Antibody Fv designs against a Christensenella hemerythrin family protein

The target was a hemerythrin family protein from Christensenella, possibly a single domain of it: MIDSEHRQLFQAISNLLDACSQGKGRTQIETTIQFLNNYVGKHFSGEERLQMESKYSDYPAHKRFRDGYKQKMAQVTNELTVNGVNVSSVDKVNEAAGLLVAHIHTEDKRLA

The starting Fv, numbered sequentially along each chain, was: VH: EVQLLQSGAELVRPGALVKLSCKASGFIYTGNFIHWVKQRPEQGLEWFGWIILNYGIAIYDPKFQGKASITADTSSNTAYLQLSSLTSEDTAVYYCAGSQLIGTGLQYWGQGTSVTVSS VL: DVLMTQTPLSLPVSLGDQASISCRSSQSVDEKYTLTFFEWYLQKPGQSPKLLIYKISNRASGVPDRFSGSGSGTDFTLKISRVEAEDLGVYYCFQFRDGLGTFGGGTKLEIK

Predicted structure:
Amino acid sequence: MIDSEHRQLFQAISNLLDACSQGKGRTQIETTIQFLNNYVGKHFSGEERLQMESKYSDYPAHKRFRDGYKQKMAQVTNELTVNGVNVSSVDKVNEAAGLLVAHIHTEDKRLA
Amino acid sequence: EVQLLQSGAELVRPGALVKLSCKASGFIYTGNFIHWVKQRPEQGLEWFGWIILNYGIAIYDPKFQGKASITADTSSNTAYLQLSSLTSEDTAVYYCAGSQLIGTGLQYWGQGTSVTVSS
Amino acid sequence: DVLMTQTPLSLPVSLGDQASISCRSSQSVDEKYTLTFFEWYLQKPGQSPKLLIYKISNRASGVPDRFSGSGSGTDFTLKISRVEAEDLGVYYCFQFRDGLGTFGGGTKLEIK
């Protein structure tokens, strides 16, 4: 379950980065961002339940990261709504992708 | 214009520690990614890690974890590579390479820093 | 771990010939839910590597249209339609997968 959800998330991020780099229209970018926000929300909620059920000792730190990431994605959504696709919004999407890759890479090692 | 400027050549003894720098300038995006690549004499390219410069979060090839430490100073837009417990196997040119957008390749390369571990 | 196998190791050509360099990855770039990217680099003697192709087939800025990349799954090809003197050097394939990069062993393009 966790591996499958991580892979779905990576595909969504890849599609978003492709759309941003190709200068695709605002509607497709917004649709992709909304999908990503919903998917990330589901993914992080699943991780929290598994960590609480296993009494994972580093749960508070991981919760802080997940909450911060949700806030970052809200900022990305707001930037796209106010300013559309531009240097600032692409920068935020790129930053979020990098942080997510780092998080999943670190979390998979610790949970395995 | 995007530039990566690396520190100068190093001649060091076995067992020593060296710290190399890679100063980034001209990037449009603040979510910069700096990668480190090793090339031993007459050998190919070997990637061993990257850092999200703005956050100081580094990810390593497992083979280099413990040998290499990748850090950043965001106030100076500088990435650092620290190599420890040097042996002749560490004699190489070390490149930093930059990507502004994940998935668009390593577009920018430093000039390389030669590290020679003399026995 | 990803293994990238390039063939041939050395490719002697005459100027004006077509050249073809192959790369095989042990991990598919088409694997669902995996964040992965495939690239080609050229390193000329005494120089830093240079990006030629990103995302399998997109030429980087300033790369002549005689260079083309293709492939899917585990098998990738770089073609040079008319080799020029400035094309000589060592070519590397590269996969960036889930936050980790791997270079192929290189193919030396040299005059016959």
């Amino acid at each position: 379950m966790i591996d499958s959800e991580h892979r779905q998330l990576f595909q969504a991020i890849s599609n978003l980065l492709d759309a941003c780099s190709q200068g695709k229209g605002r509607t497709q970018i917004e649709t992709t961002i909304q999908f990503l926000n919903n998917y990330v929300g589901k993914h992080f909620s699943g991780e929290e339940r598994l960590q609480m059920e296993s009494k994972y000792s580093d749960y508070p730190a991981h919760k802080r990261f997940r909450d911060g990431y949700k806030q970052k994605m809200a900022q990305v959504t707001n930037e796209l709504t106010v300013n559309g696709v531009n240097v600032s919004s692409v920068d935020k999407v790129n930053e979020a992708a990098g942080l997510l890759v780092a998080h999943i890479h670190t979390e998979d090692k610790r949970l395995a | 214009e995007v530039q990566l400027l690396q520190s100068g050549a190093e001649l060091v003894r076995p067992g020593a520690l060296v710290k190399l720098s890679c100063k980034a300038s001209g990037f449009i995006y603040t979510g910069n990614f700096i990668h480190w690549v090793k090339q031993r004499p007459e050998q190919g390219l070997e990637w061993f890690g990257w850092i999200i410069l703005n956050y100081g979060i580094a990810i390593y090839d497992p083979k280099f974890q413990g040998k290499a430490s990748i850090t950043a100073d965001t106030s100076s837009n500088t990435a650092y590579l620290q190599l420890s417990s040097l042996t002749s196997e560490d004699t190489a040119v070390y490149y930093c390479a930059g990507s502004q957008l994940i998935g668009t390749g390593l577009q920018y390369w430093g000039q390389g820093t030669s590290v020679t571990v003399s026995s | 771990d990803v293994l990238m196998t390039q063939t041939p190791l050395s490719l002697p050509v005459s100027l004006g010939d077509q050249a073809s360099i192959s790369c095989r990855s042990s991990q598919s770039v088409d694997e669902k839910y995996t964040l992965t990217f495939f690239e080609w680099y050229l390193q000329k003697p005494g120089q830093s590597p240079k990006l030629l192709i990103y995302k399998i087939s997109n030429r980087a800025s300033g790369v002549p249209d005689r260079f083309s990349g293709s492939g899917s799954g585990t098998d990738f090809t770089l073609k040079i339609s008319r080799v020029e003197a400035e094309d000589l050097g060592v070519y590397y394939c590269f996969q960036f997968r889930d936050g980790l990069g791997t270079f192929g062993g290189g193919t030396k393009l040299e005059i016959k």

All structures and effects described here came from computational prediction, not measurement, and real binding may differ.

The first variant combined VH Y29A and VH I52T, which were expected to lower affinity for the target. In the starting design, Tyr29 in CDR-H1 lay against the target's Val87, Val90 and Asp91, while Ile52 in CDR-H2 covered its Gly98 and Leu99. The variant could not be placed reliably on the target. Both edits removed nonpolar surface, a plausible cost, but their effects could not be separated.

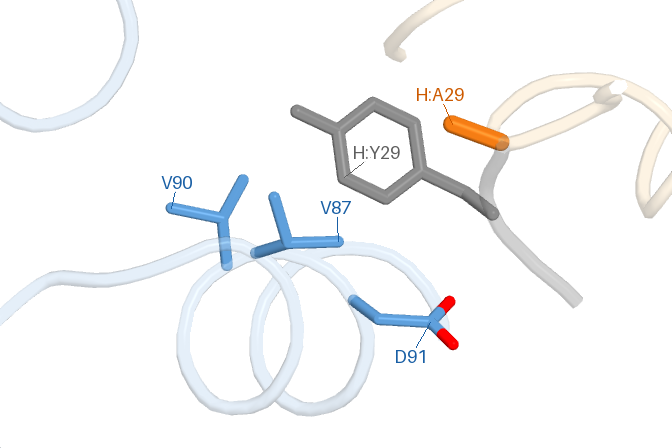
VH Y29A overlaid on the earlier pose near target Val87, Val90 and Asp91, with the old side chain gray, the new one orange and target residues blue. The close-ups each come from a single predicted structure, whose polar contacts are dashed; the description keeps to bonds found in a majority of the models.

The binder carrying VH Y29I and VL L100M underperformed the working design, still the starting Fv, in predicted binding. VL Leu100 in CDR-L3 had rested on the target's His105. No dependable pose emerged to show new contacts. Both replacements were hydrophobic, which suggested that shape also mattered at one or both sites.

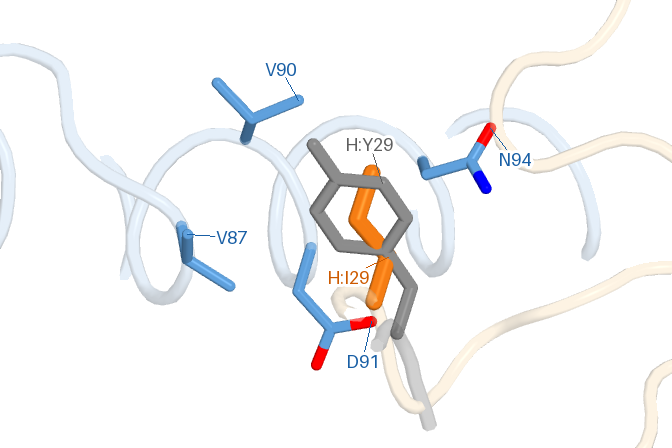
VH Y29I beside target Val87, Val90, Asp91 and Asn94.

With VH L101Y and VH I102T, modelled association was disfavored relative to the working design. In CDR-H3, Leu101 had contacted the target's Val90 and Asn94, while Ile102 touched its Leu17 and made a backbone hydrogen bond to Asn94. The variant's placement was uncertain. Tyrosine may have crowded the loop, or the smaller, more polar threonine may have suited Leu17 poorly.

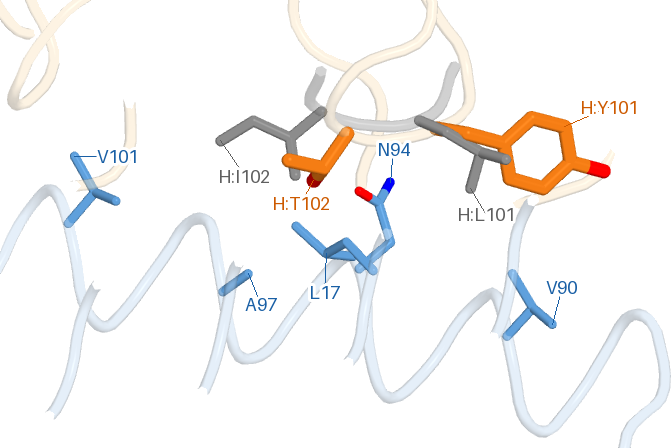
VH L101Y and I102T overlaid on the earlier pose near target Leu17, Val90, Asn94, Ala97 and Val101.

VH Y29L together with VL L100I was expected to reduce affinity. The model found no convincing arrangement for the complex. Leucine lacked the flat ring that Tyr29 had laid across the target's Val87 and Val90, and isoleucine moved the branch point of the side chain facing target His105. Either change could have spoiled the fit.

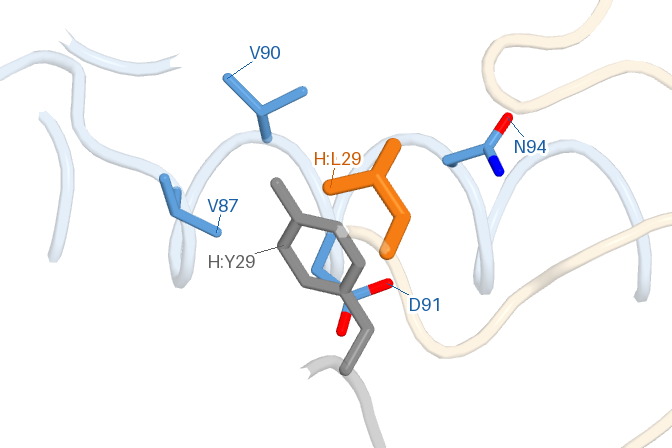
VH Y29L beside target Val87, Val90, Asp91 and Asn94.

A variant with VH Y29K and VL Y33E fell short of the working design in predicted binding. VL Tyr33 in CDR-L1 had leaned on the target's Arg7 and Gln8. In principle the new lysine could have paired with target Asp91 and the glutamate with Arg7, but no trustworthy pose supported either pairing. Opposite charges nearby were evidently not enough to make up for the tyrosines.

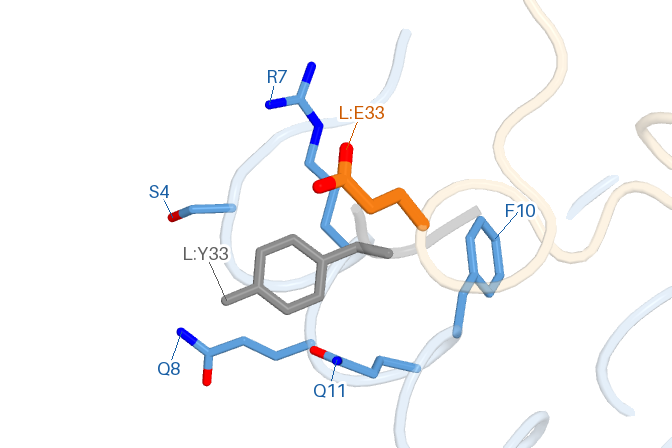
VL Y33E beside target Ser4, Arg7, Gln8, Phe10 and Gln11.

For the binder carrying VL Y33W and VL G99N, computed association was less favorable than for the working design. Gly99 in CDR-L3 had only grazed the target's Val101, and the variant's binding mode was unresolved. Tryptophan may have been too bulky beside target Arg7 and Gln8, or the loop may have needed glycine's backbone freedom.

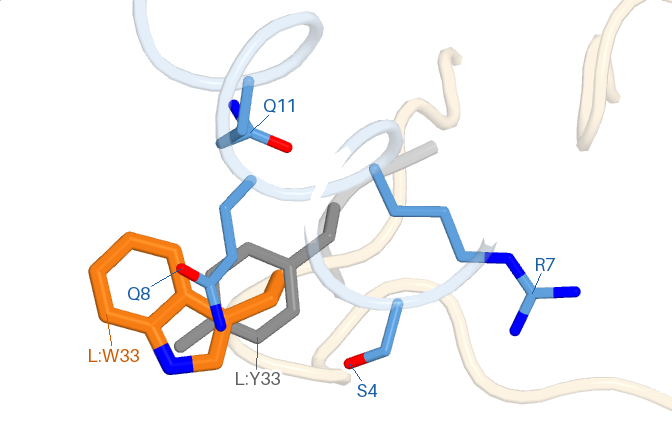
VL Y33W beside target Ser4, Arg7, Gln8 and Gln11.

VL K55L alone was expected to weaken binding. Lys55 in CDR-L2 had formed a salt bridge with the target's Asp18, and the leucine variant had no reliable pose. Leucine can neither balance a carboxylate nor donate a side-chain hydrogen bond, so this part of the target probably called for a polar partner.

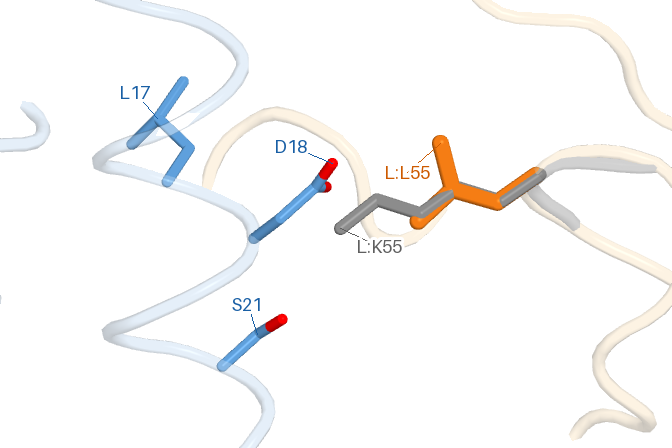
VL K55L overlaid on the earlier pose near target Leu17, Asp18 and Ser21.

The VH I102P variant trailed the working design in predicted binding and could not be docked with certainty. Ile102 had offered a side chain to the target's Leu17 and a backbone hydrogen bond to its Asn94. Proline has no amide hydrogen, restricts the backbone and has little reach, so it may have disturbed both interactions.

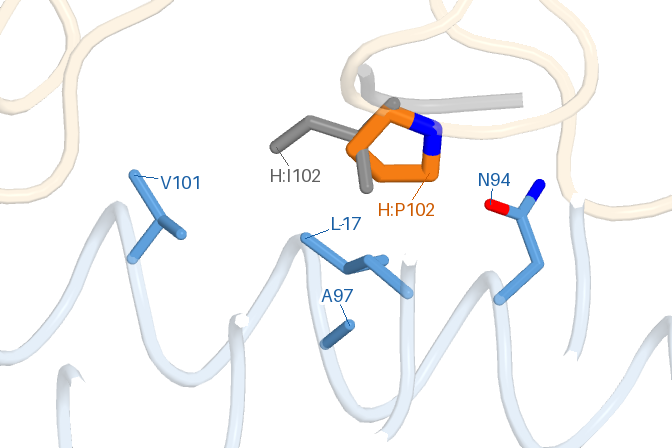
VH I102P beside target Leu17, Asn94, Ala97 and Val101.

With VH G31L and VL Y33F, modelled association was about on par with the working design, and neither edit was kept. Gly31 in CDR-H1 had made backbone hydrogen bonds to the target's Asp91 and Asn94, whereas Leu31 held no consistent contact. VL Phe33 stayed on target Gln8 but left Arg7, and VH Ile52 lost target Leu99. The contacts did not explain why these losses cost so little.

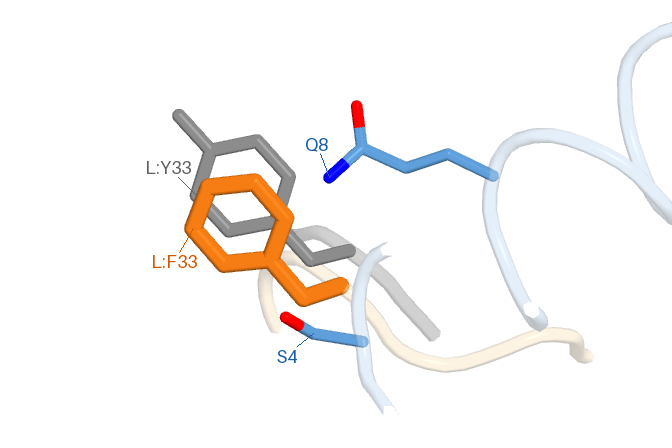
VL Y33F near target Ser4 and Gln8, with the old binder overlaid on the new pose.

VH I52E was expected to lower affinity. Isoleucine had covered the target's Gly98 and Leu99, and with glutamate the position of the Fv became uncertain. The edit would have put a negative charge against a nonpolar patch and near target Glu95, so the cost of burying it and charge repulsion were both likely causes.

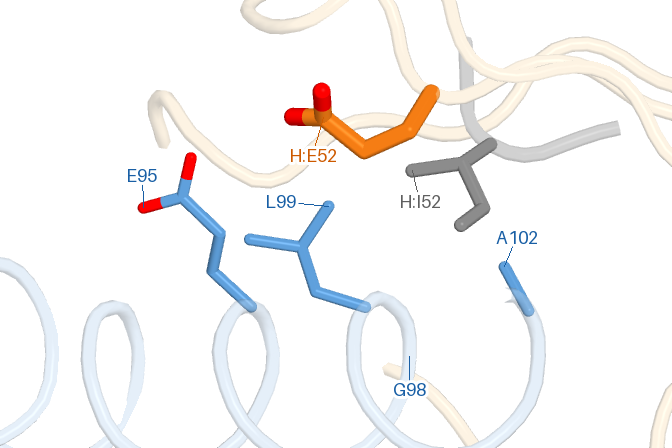
VH I52E beside target Glu95, Gly98, Leu99 and Ala102.

The binder carrying VL Y33G and VL T34S outperformed the working design in predicted binding and replaced it. Tyr33's packing on the target's Arg7 and Gln8 gave way to a glancing contact between Gly33 and Arg7. Thr34 had brushed target Arg7 and Phe10, while Ser34 brushed only Arg7, and VH Ile102 lost target Leu17. The contacts alone did not account for the gain. A smaller, more flexible CDR-L1 may have settled more easily against the helix, though neither edit was tested separately.

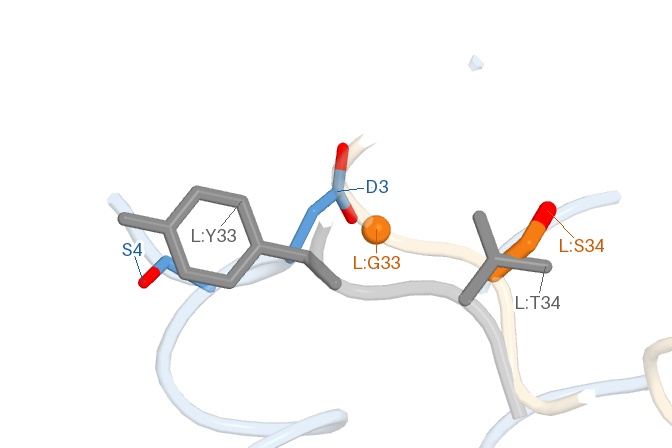
VL Y33G and T34S near target Asp3 and Ser4, with the old binder overlaid on the new pose.

For VH G31K with VH Y55L, computed association was strongly disfavored relative to the new working design. Gly31's backbone had bonded to the target's Asp91. Tyr55 in CDR-H2 had hydrogen bonded to target Lys72 while lying over Glu95 and Leu99. No credible pose remained. Since position 31 had earlier accepted leucine, losing the tyrosine's ring and hydroxyl was a reasonable suspect, but the lysine could also have been responsible.

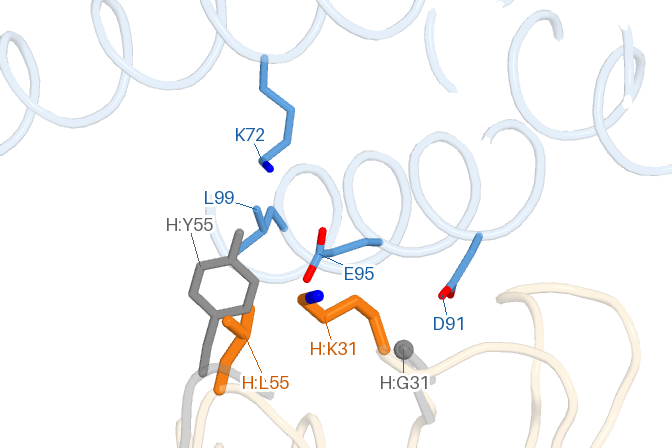
VH G31K and Y55L overlaid on the earlier pose near target Lys72, Asp91, Glu95 and Leu99.

VH I28T and VH L101G were expected to raise affinity substantially, and both were carried forward. By then Ile28 in CDR-H1 only skimmed the target's Val87, and Thr28 made no lasting contact. Leu101 had pressed on target Asn94, which Gly101 scarcely reached. VH Phe33 also lost its packing on Asn94, and VH Ile102 its backbone bond there. These losses left the improvement unexplained. Glycine may have relieved crowding in CDR-H3, consistent with the earlier tyrosine result, or threonine may have better suited an exposed site.

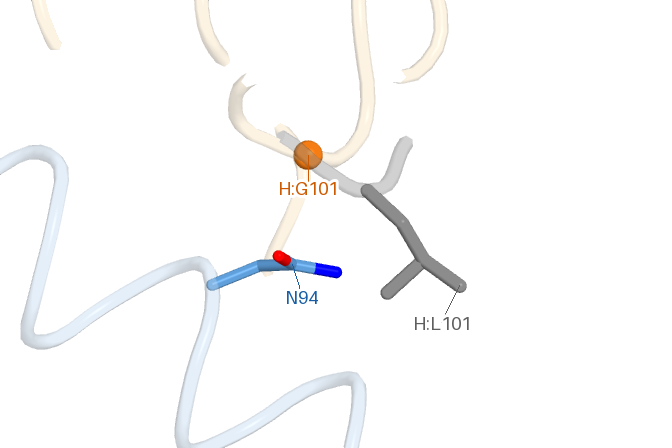
VH L101G near target Asn94, with the old binder overlaid on the new pose.

The VH I102F variant surpassed the working design in predicted binding and took its place. Ile102 had been sitting on the target's Ala97 and Gly98. Phenylalanine kept those contacts, extended to Leu17 and Val101, and restored the backbone hydrogen bond to Asn94. Elsewhere, VH Thr30 gained a hydrogen bond to target Glu95, while VL Gly33 lost a backbone bond to target Arg7 and VL Asp98 lost a salt bridge with it. The ring probably filled the nonpolar space between the target's helices more completely, outweighing those losses.

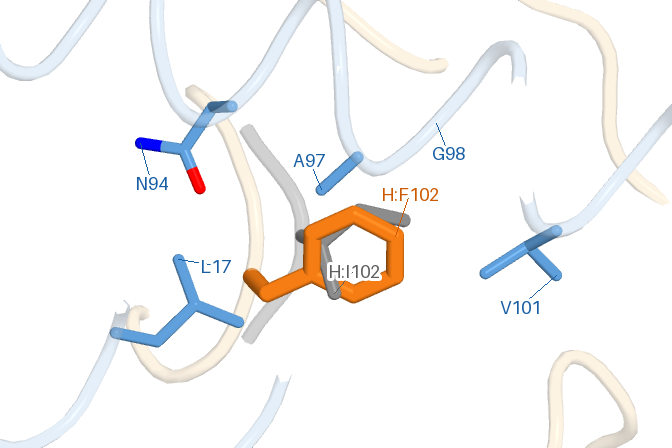
VH I102F beside target Leu17, Asn94, Ala97, Gly98 and Val101.

With VH G31Y and VH F102V, modelled association was far less favorable than for the working design. Tyr31 lay against the target's Glu95 but gave up the backbone bond to Asp91, and neighboring VH Thr30 lost hydrogen bonds to both residues. Val102 retained target Ala97 and Gly98 but lost Leu17, Val101 and the bond to Asn94. Valine was probably too short and tyrosine may have displaced CDR-H1, although their shares of the loss were unknown.

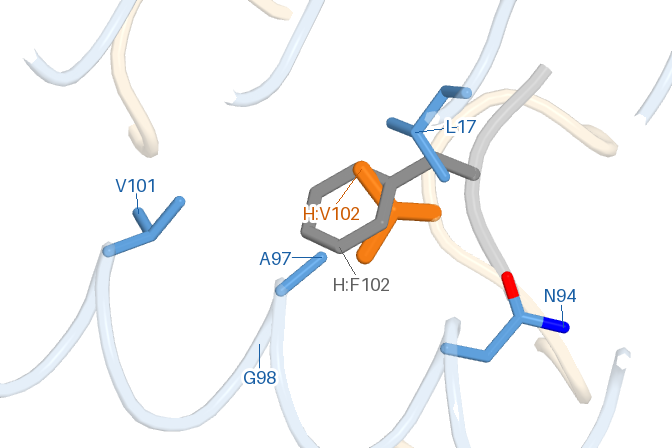
VH F102V beside target Leu17, Asn94, Ala97, Gly98 and Val101.

VL L35I was expected to lower affinity sharply. Leu35 in CDR-L1 had nestled against the target's Phe10, Ile13 and Ser14, whereas isoleucine reached only Phe10. A new contact between VL Asp98 and target Ile2 did not compensate. The two side chains are isomers, so the likely cause was shape, with isoleucine branching closer to the backbone.

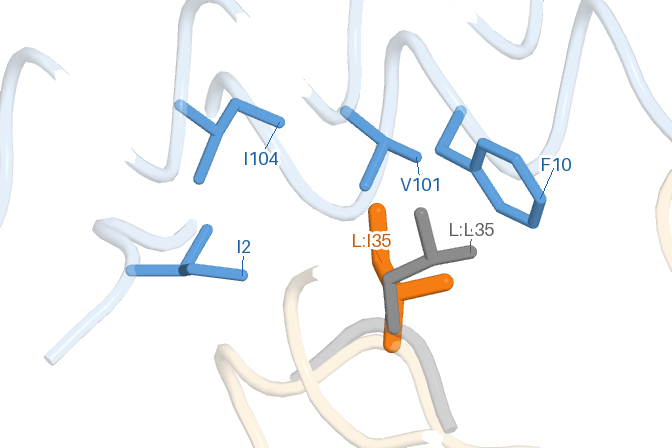
VL L35I near target Ile2, Phe10, Val101 and Ile104, with the old binder overlaid on the new pose.

The best design overall carried VH I28T, L101G and I102F with VL Y33G and T34S. It was predicted to bind far better than the starting Fv, with a confidently modelled interface. Its sequence was: VH: EVQLLQSGAELVRPGALVKLSCKASGFTYTGNFIHWVKQRPEQGLEWFGWIILNYGIAIYDPKFQGKASITADTSSNTAYLQLSSLTSEDTAVYYCAGSQGFGTGLQYWGQGTSVTVSS VL: DVLMTQTPLSLPVSLGDQASISCRSSQSVDEKGSLTFFEWYLQKPGQSPKLLIYKISNRASGVPDRFSGSGSGTDFTLKISRVEAEDLGVYYCFQFRDGLGTFGGGTKLEIK

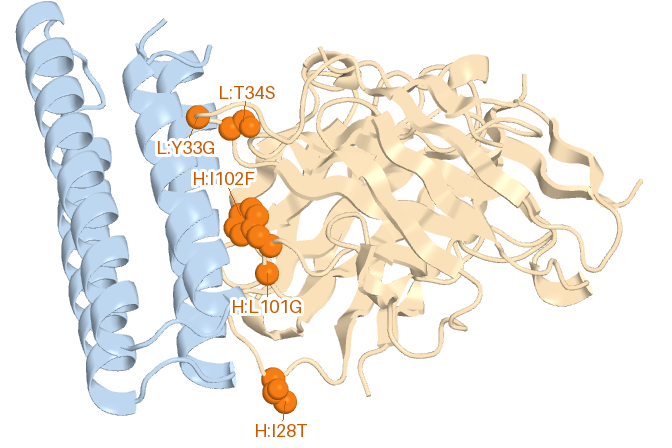
The final complex, with the target pale blue, the binder pale orange and side chains differing from the start as orange spheres.

The predictions favored well-shaped nonpolar side chains against this target's helices. Single edits supported phenylalanine at VH 102 against target Leu17, Ala97, Gly98 and Val101, leucine at VL 35 against Phe10, Ile13 and Ser14, and isoleucine at VH 52 over Gly98 and Leu99. They also supported lysine at VL 55, which began beside target Asp18 and ended hydrogen bonded to Ser21.

The evidence was less direct for keeping VH Tyr29 on target Val87 and Asp91, VH Tyr55 on Lys72, Glu95 and Leu99, and VL Leu100 on His105, because each was changed only alongside another residue. VH Thr30 and Gly31 supplied hydrogen bonds to target Asp91. Small residues at VH 101, VL 33 and VL 34 were favored as parts of paired edits, even though contacts were lost. The predictions argued against a negative charge at VH 52, leucine at VL 55, isoleucine at VL 35, and proline or probably any short side chain at VH 102.